Shaping a Helical Minibinder for a Phage-Related Protein

The target is a phage-related protein, and the sequence used here may be a single domain of it. Its binding site is a largely helical surface, where a hydrophobic patch is bordered by acidic side chains, a strand and a loop. All structures and binding outcomes described here are computed predictions, and none comes from an experiment.

Target sequence: MAQTRQILEANDNVTDTLREAMSHVPPHLAAGVAQKFTALFEMYEEGHDWKVPAQCNVEGDLEARRKFYALKVKQVRCYGWYYRGNFVISHYIYKKQQKLSKADTRAVQENYRAWLQTIGEENE

Starting binder, 88 residues: DEDEDEDEDDERRETATRYFRRASEFAQAAIELYRRDPGSEKGKRALRMAAHRLFLVLLILESLGSDGFDISIALDLYEKVKELVRRN

Predicted complex (target, then binder):
């Protein structure tokens, strides 16, 4: 009603990371993956929550008592966090292994810290 | 079994049309914000979001073949948005 849900991007590189992740998807599956992500974003923007754990799941910690999440379509993961009812995308990966790597966790944390500075500047 | 595939293609075409229209609206609004105030953070975020959504839509449109949208319009819009994002 007064507040709409948005999908936001934490940085300038999100689409580049999506392109890189999609380059690993078999070509015949790419359109279906793209459609499923688009549908996930639209359903969230329309006020519907994602299904846990099938569509979205807790993947790790940003810092004490703050979590980050992954939207999941096939082997593509879209990492991000909630902020005031919005979902802020950190980056995409193509998941080559079942477990989240320490490097992937650090990348999300670094993007989160940089993003916090951005919203602090906007609030000044 | 093939009938299910044909129904999915029709849904995908209808869905792709709706997604492209919405992404185009985002992109046109973002381009306008940029023109009014080049370098604004609001304009930059809008352009990034538009590029993101257009990229997904382009992947969907590419799958529709000759009976889909004229993908050249979507490609031109995507490239324009990308260039504006790179300038910032």
């Amino acid at each position: 009603m007064a507040q709409t849900r948005q999908i936001l991007e934490a940085n300038d590189n999100v689409t580049d990371t999506l392109r890189e992740a999609m380059s690993h998807v078999p070509p015949h599956l790419a359109a279906g993956v793209a459609q499923k992500f688009t549908a996930l974003f639209e359903m969230y923007e329309e006020g519907h929550d994602w299904k846990v754990p099938a569509q979205c799941n807790v993947e790790g910690d940003l810092e004490a008592r703050r979590k980050f999440y992954a939207l999941k379509v096939k082997q593509v993961r879209c990492y991000g966090w909630y902020y005031r009812g919005n979902f802020v995308i950190s980056h995409y990966i193509y998941k080559k292994q079942q477990k989240l790597s320490k490097a992937d966790t650090r990348a999300v944390q670094e993007n989160y810290r940089a993003w916090l500075q951005t919203i602090g500047e906007e609030n000044e | 079994d093939e009938d299910e595939d044909e129904d999915e293609d029709d849904e995908r075409r209808e869905t792709a049309t709706r997604y492209f229209r919405r992404a185009s609206e985002f992109a046109q609004a973002a381009i306008e914000l940029y023109r009014r105030d080049p370098g604004s953070e609001k304009g930059k975020r809008a352009l990034r979001m538009a590029a993101h959504r257009l990229f997904l839509v382009l992947l969907i449109l590419e799958s529709l073949g000759s009976d889909g949208f004229d993908i050249s319009i979507a490609l031109d819009l995507y490239e324009k948005v990308k260039e504006l994002v790179r300038r910032n």

The binder's second helix lays Phe55, Leu56, Leu59 and Ile60 across the patch, which includes target Leu18, Met22, Ala34 and Phe41. Arginines from its first and second helices pair with the surrounding acids, and its third helix reaches target Arg19. Each trial mutates the template, meaning the best binder so far, and is judged against it.

Trial 1 changes Arg48 to Lys in the second helix, and computed binding goes down. Both side chains rest against target Asp12 and form a salt bridge with it, so the contacts do not explain the loss. The template keeps its arginine.

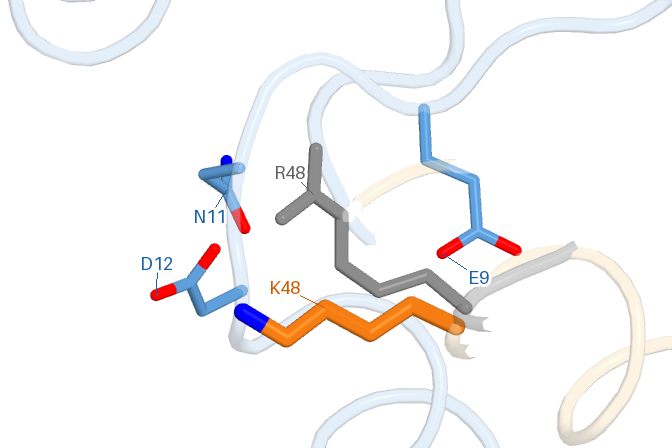
Arg48 to Lys near target Glu9, Asn11 and Asp12, with the old side chain gray, the new one orange and target residues blue. Here and below, any dashes link polar atoms that lie close in one sampled model; the text follows the consensus of the predictions, so the two can differ.

In trial 2, Val85 to Thr makes the modelled interaction stronger. The mutation exchanges a methyl group for a hydroxyl in the third helix. Neither residue has a lasting contact with the target, so any effect is presumably indirect. Thr85 enters the template.

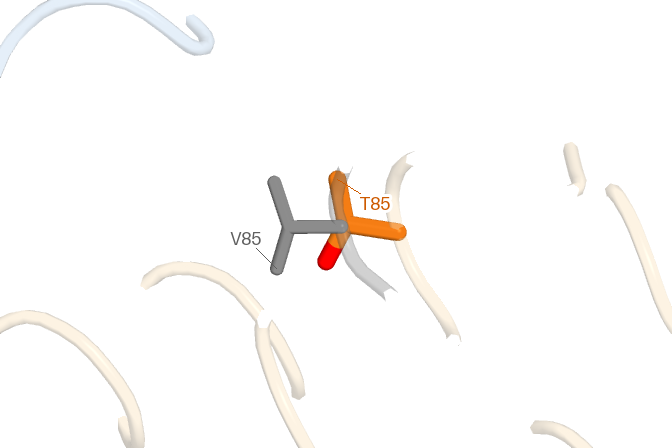
Val85 to Thr, with no target residue near enough to draw.

Trial 3 combines Asp3 to Asn, Tyr19 to Gln and Glu41 to Pro, and computed binding goes up. In the first helix, position 3 makes no regular target contact, while Gln19 keeps the tyrosine's packing against target Thr38 but gives up that against Gln35 and Glu42. In the second helix, Pro41 lies against target Glu122, which the glutamate only brushed. Binder Arg12 also gains hydrogen bonds to target Gln35. Shedding negative charge may suit this acidic site, but the mutations cannot be credited separately. All three are carried forward.

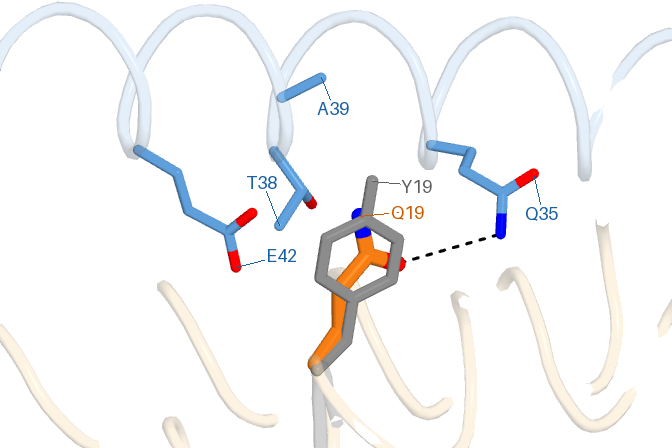
Tyr19 to Gln beside target Gln35, Thr38, Ala39 and Glu42.

Trial 4, Tyr78 to Phe, leaves computed binding about the same. Either ring reaches from the third helix to target Thr15, which suggests that the hydroxyl adds little in this template. Tyr78 stays.

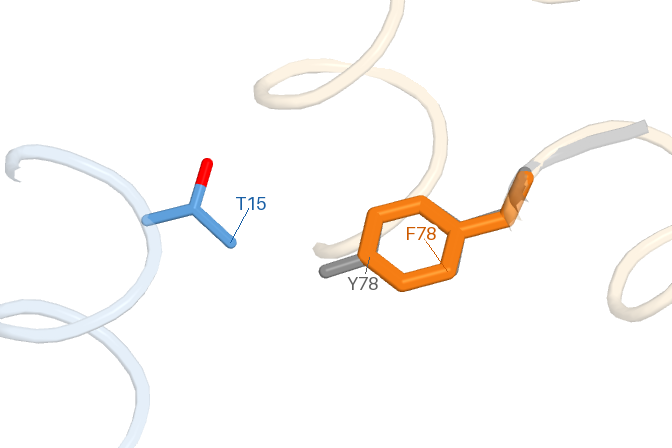
Tyr78 to Phe next to target Thr15.

Trial 5 makes Arg45 to Glu, Arg53 to Tyr and Leu59 to Glu, all in the second helix, with no clear change in the modelled interaction. Position 45 trades a salt bridge to target Glu122 for a meeting of like charges, though it gains packing against target Leu8. Tyr53 replaces a salt bridge to target Glu45 with a hydrogen bond and covers target Thr38 as well as Phe41. Glu59 largely loses the leucine's contact with target Met22 and Ala34. Gains may be offsetting losses, and none of the mutations is kept.

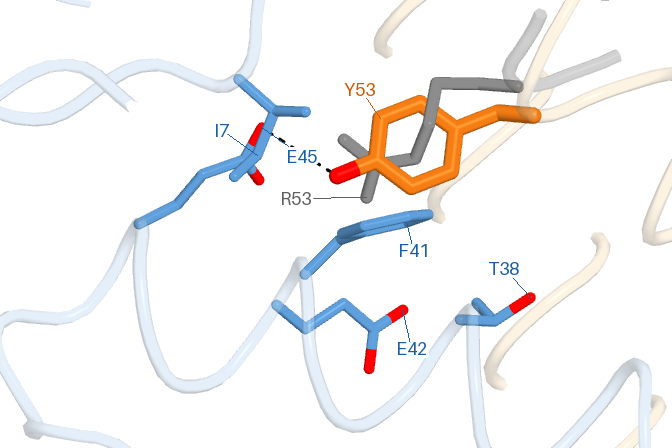
Arg53 to Tyr among target Ile7, Thr38, Phe41, Glu42 and Glu45.

With Arg12 to Glu, Thr15 to Val and Arg45 to Leu in trial 6, the modelled interaction gets weaker. In the first helix, Glu12 keeps a backbone hydrogen bond with target Gln35 but loses the side-chain one, and Val15 touches that glutamine as the threonine did. Leu45 meets target Leu8 instead of pairing with Glu122. The binder becomes more negative opposite an acidic surface, but it also did in trial 5, so charge alone is an incomplete explanation. The template stands.

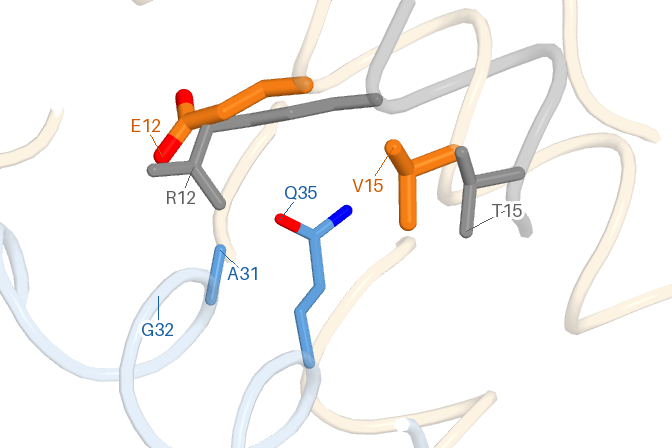
Arg12 to Glu and Thr15 to Val near target Ala31, Gly32 and Gln35.

Trial 7 changes Met49 to Lys in the second helix, and computed binding rises. The methionine lay against target Leu8. The lysine instead runs along target Glu9 and hydrogen bonds to target Gln6 and the backbone of Ile7. A long side chain ending in a donor seems well suited to the polar groups of this strand. Binder His52 also gains contacts with target Val14 and Thr15. Lys49 joins the template.

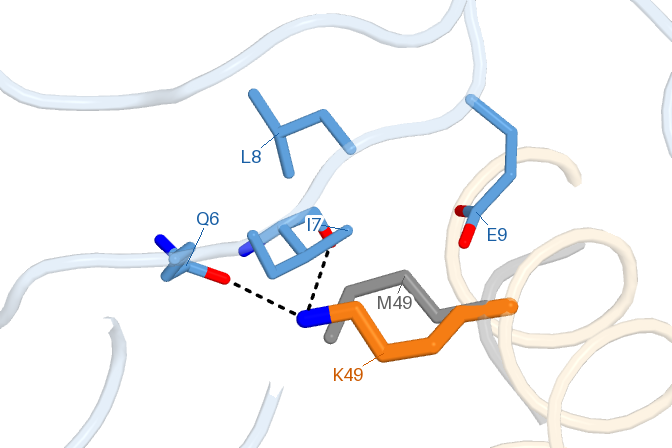
Met49 to Lys alongside target Gln6, Ile7, Leu8 and Glu9.

Trial 8 pairs Arg48 to Leu with Ser63 to Gly, and the modelled interaction gets stronger. Leu48 still rests on target Asp12, but the salt bridge and the contacts with target Glu9 and Asn11 are gone. Farther along the helix, Gly63 only grazes target Ala31, where the serine packed. Binder Gln19 gains a hydrogen bond to the backbone of target Gln35. Since both mutated positions lose contact, the benefit may come from a subtle shift in how the binder sits. Both mutations are adopted.

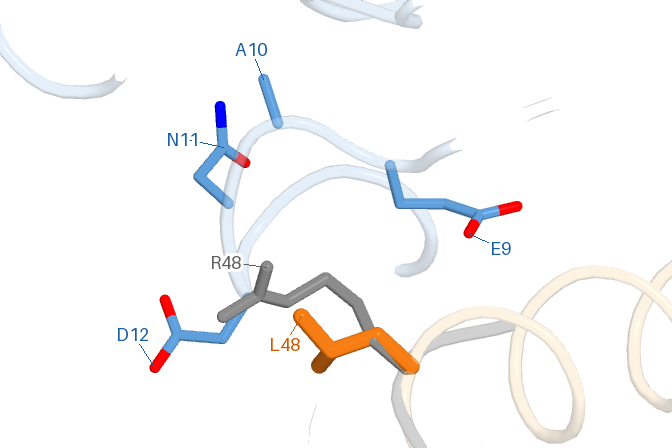
Arg48 to Leu facing target Glu9, Ala10, Asn11 and Asp12.

In trial 9, His52 to Tyr and Arg53 to Gln send computed binding sharply down. From the middle of the second helix, the histidine hydrogen bonded to target Glu9 and Tyr92 while packing against them and against Val14 and Phe41. The larger tyrosine retains only the packing with target Glu9 and Phe41. Gln53 loses both the salt bridge to target Glu45 and the contact with Phe41. The likely cause is the loss of a closely fitted polar network, although each mutation's share is unknown. Neither is kept.

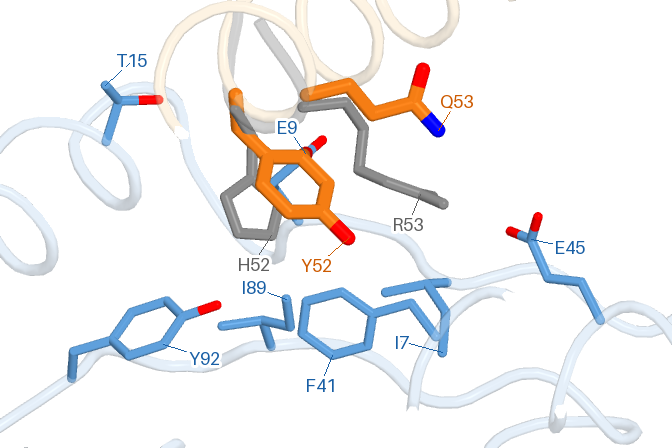
His52 to Tyr and Arg53 to Gln amid target Ile7, Glu9, Thr15, Phe41, Glu45, Ile89 and Tyr92.

Trial 10 changes Leu59 to Phe, and the modelled interaction holds steady. Both residues cover target Met22 and Ala34, so this part of the patch appears to accept a ring without rewarding it. Leu59 remains.

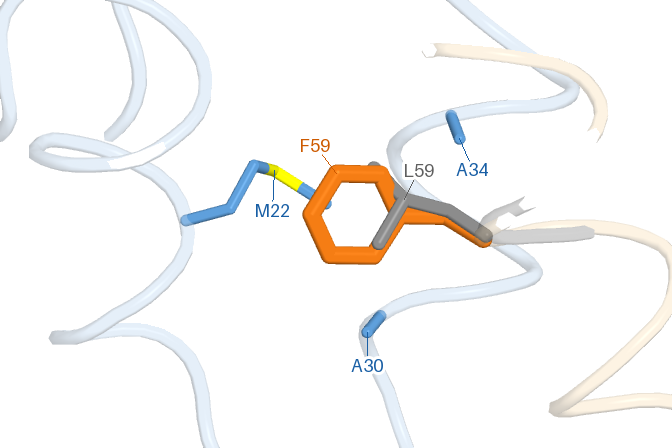
Leu59 to Phe near target Met22, Ala30 and Ala34.

Lys49 to Asn and Tyr78 to Asn, made together in trial 11, weaken the modelled interaction. Asn49 keeps the hydrogen bond to the backbone of target Ile7 and adds one to Glu9, but no longer reaches Gln6. Asn78 loses the tyrosine's packing against target Thr15 and its hydrogen bond to target Arg19. Shorter reach at either position could account for the result, and the template is unchanged.

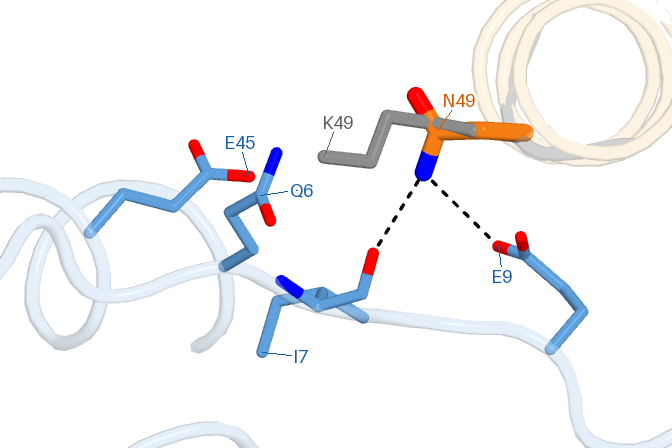
Lys49 to Asn with target Gln6, Ile7, Glu9 and Glu45.

Trial 12, Asp1 to Ser, has no appreciable effect on computed binding. This residue lies in a loop at the binder's amino terminus and makes no stable target contact in either form. Asp1 is retained.

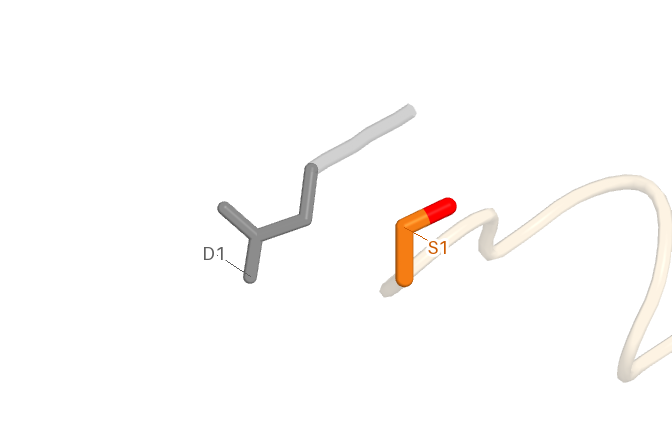
Asp1 to Ser, with the old binder laid onto the new pose and no target residue close enough to show.

Trial 13 changes Ile60 to Arg, and computed binding falls. The arginine still packs against target Ala34 and Gln35, but the binder's first helix loses hydrogen bonds from Arg12 and Gln19 to target Gln35, along with the salt bridge from Arg18 to target Glu42. A long, charged side chain may disturb the neighbouring helix where a compact hydrophobic one fits. Ile60 stays.

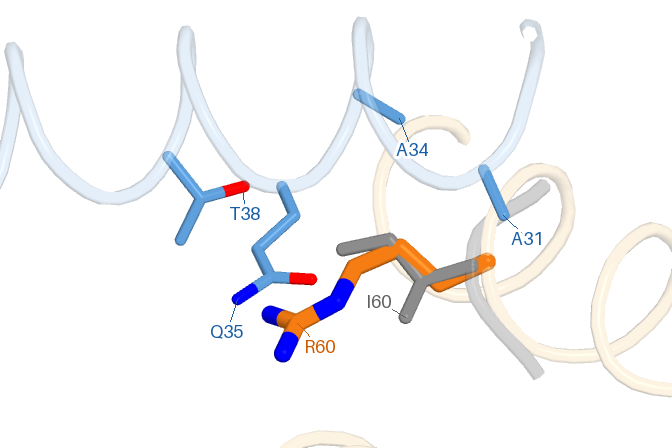
Ile60 to Arg beside target Ala31, Ala34, Gln35 and Thr38.

After Gln19 to His in trial 14, the modelled interaction is much as before. The histidine keeps the packing against target Thr38 and a hydrogen bond to Gln35, and trades the bond to that residue's backbone for one to target Glu42. The exchange seems roughly even, and the template keeps Gln19.

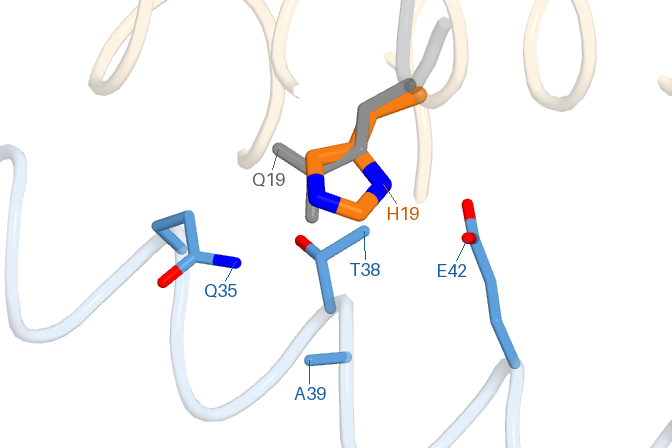
Gln19 to His near target Gln35, Thr38, Ala39 and Glu42.

Trial 15 changes Leu48 to Tyr, and computed binding stays level. The ring spreads beyond target Asp12 to Glu9 and Asn11, as the original arginine did. Broader contact with this polar rim apparently brings no advantage in itself, and Leu48 remains.

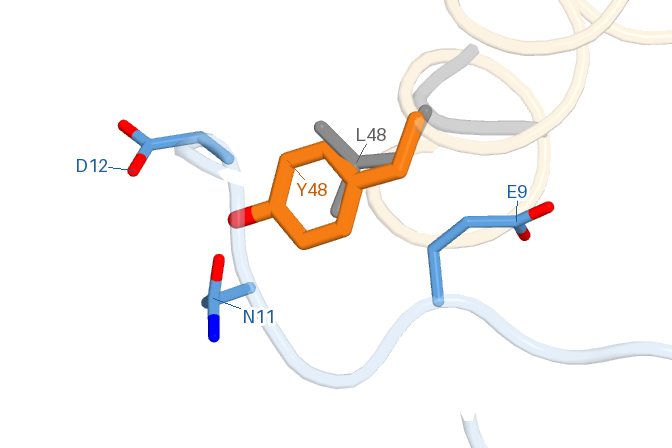
Leu48 to Tyr against target Glu9, Asn11 and Asp12.

Trial 16 combines Thr15 to Ala with Phe55 to Leu and leaves the modelled interaction essentially unchanged. Ala15 nearly loses touch with target Gln35, while Leu55 meets the same target residues as the phenylalanine: Thr15, Leu18 and Arg19. An aliphatic side chain thus seems able to stand in for the ring. Neither mutation is adopted.

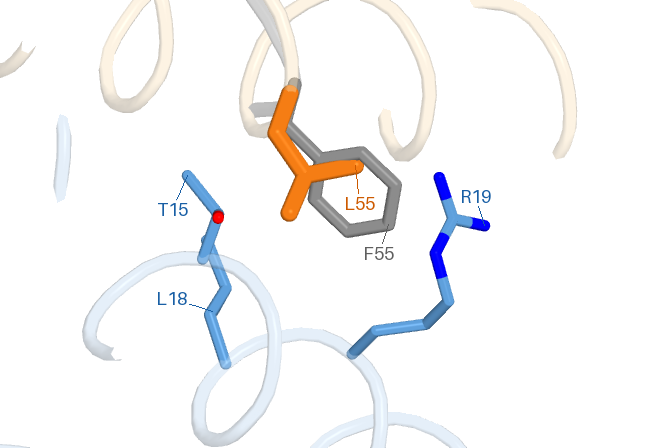
Phe55 to Leu with target Thr15, Leu18 and Arg19.

In trial 17, Pro41 to Glu restores the starting residue, and computed binding hardly moves. The contact with target Glu122 disappears at no evident cost. This suggests that the gain in trial 3 did not rest on the proline alone, though the template has changed since then. Pro41 stays.

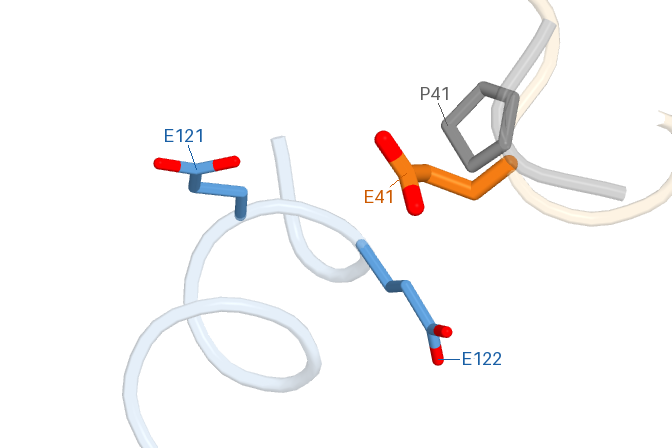
Pro41 to Glu near target Glu121 and Glu122.

Trial 18 makes Arg45 to Asp and Leu56 to Ser, with little change in the modelled interaction. Asp45 loses the salt bridge to target Glu122. The small, polar Ser56 only skims the patch where the leucine packed against target Leu18, Ala34 and Phe41. Binder Leu59 shifts from target Ala34 to Leu18 and may partly compensate, but the contacts do not fully explain this tolerance. The template is left as it is.

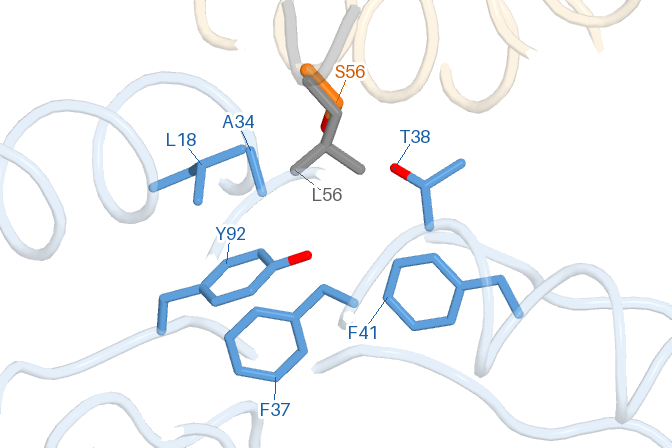
Leu56 to Ser over target Leu18, Ala34, Phe37, Thr38, Phe41 and Tyr92.

Trial 19 brings together Arg22 to Met, Leu48 to Val and Leu56 to Phe, and computed binding goes down. In the binder's first helix, Met22 loses the arginine's packing against target Glu42 and its salt bridge to Glu45. Val48 touches target Glu9 as well as Asp12, and Phe56 adds contacts with target Phe37 and Tyr92, yet binder Arg12, Gln19 and Lys49 all lose hydrogen bonds. The missing charge pair or displacement by the larger ring could be responsible. None of the three is kept.

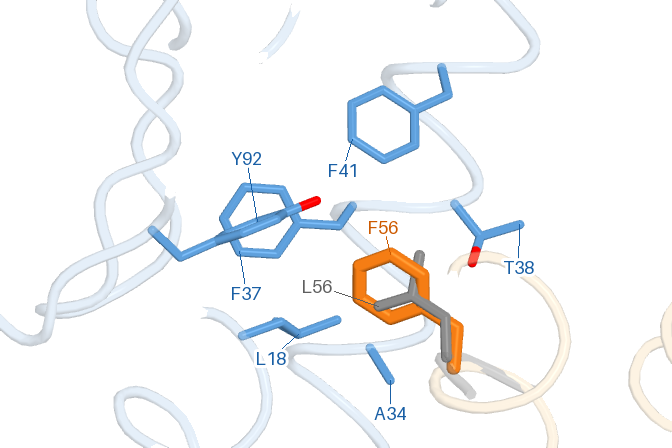
Leu56 to Phe among target Leu18, Ala34, Phe37, Thr38, Phe41 and Tyr92.

The best design is therefore the template reached in trial 8. It carries Asp3 to Asn, Tyr19 to Gln, Glu41 to Pro, Arg48 to Leu, Met49 to Lys, Ser63 to Gly and Val85 to Thr. Its computed binding is far stronger than that of the starting binder, and its interface is predicted with confidence.

Final binder: DENEDEDEDDERRETATRQFRRASEFAQAAIELYRRDPGSPKGKRALLKAAHRLFLVLLILEGLGSDGFDISIALDLYEKVKELTRRN

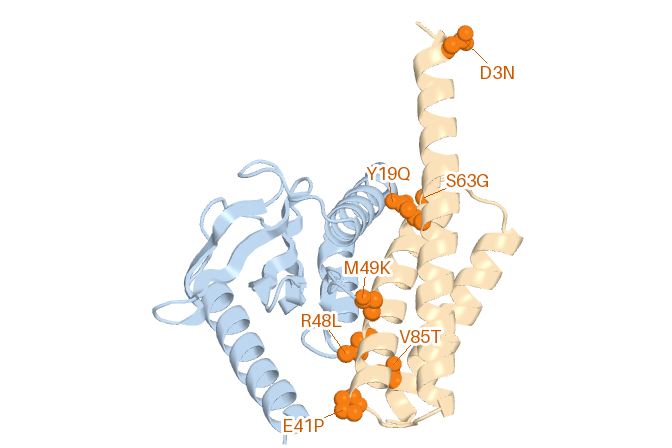
The whole final complex, with the target pale blue, the binder pale orange and side chains that differ from the start as orange spheres.

Against this target, the predictions favor a central helix that joins hydrophobic packing to well-placed polar groups. The clearest single gain at the interface comes from binder Lys49, a long hydrogen bond donor that reaches the target's strand. Binder His52 and Arg53, which engage target Glu9, Tyr92, Phe41 and Glu45, are the costliest pair to replace, although tyrosine at 53 is tolerated in one combination. Hydrophobic residues at binder positions 55, 56, 59 and 60 cover the patch, with considerable latitude at the first three and a preference for isoleucine over arginine at 60.

Around this core, the predictions favor a binder with glutamine or histidine at 19, leucine or tyrosine at 48 and, on less direct evidence, arginines at 12 and 22 and an aromatic ring at 78. The contacts from binder positions 41 and 45 to target Glu122 appear dispensable. The changes to avoid are those that, in the models, dismantle the polar network around His52 and Arg53, shorten the side chains at 49 and 78 together, or strip the first helix of several polar contacts at once.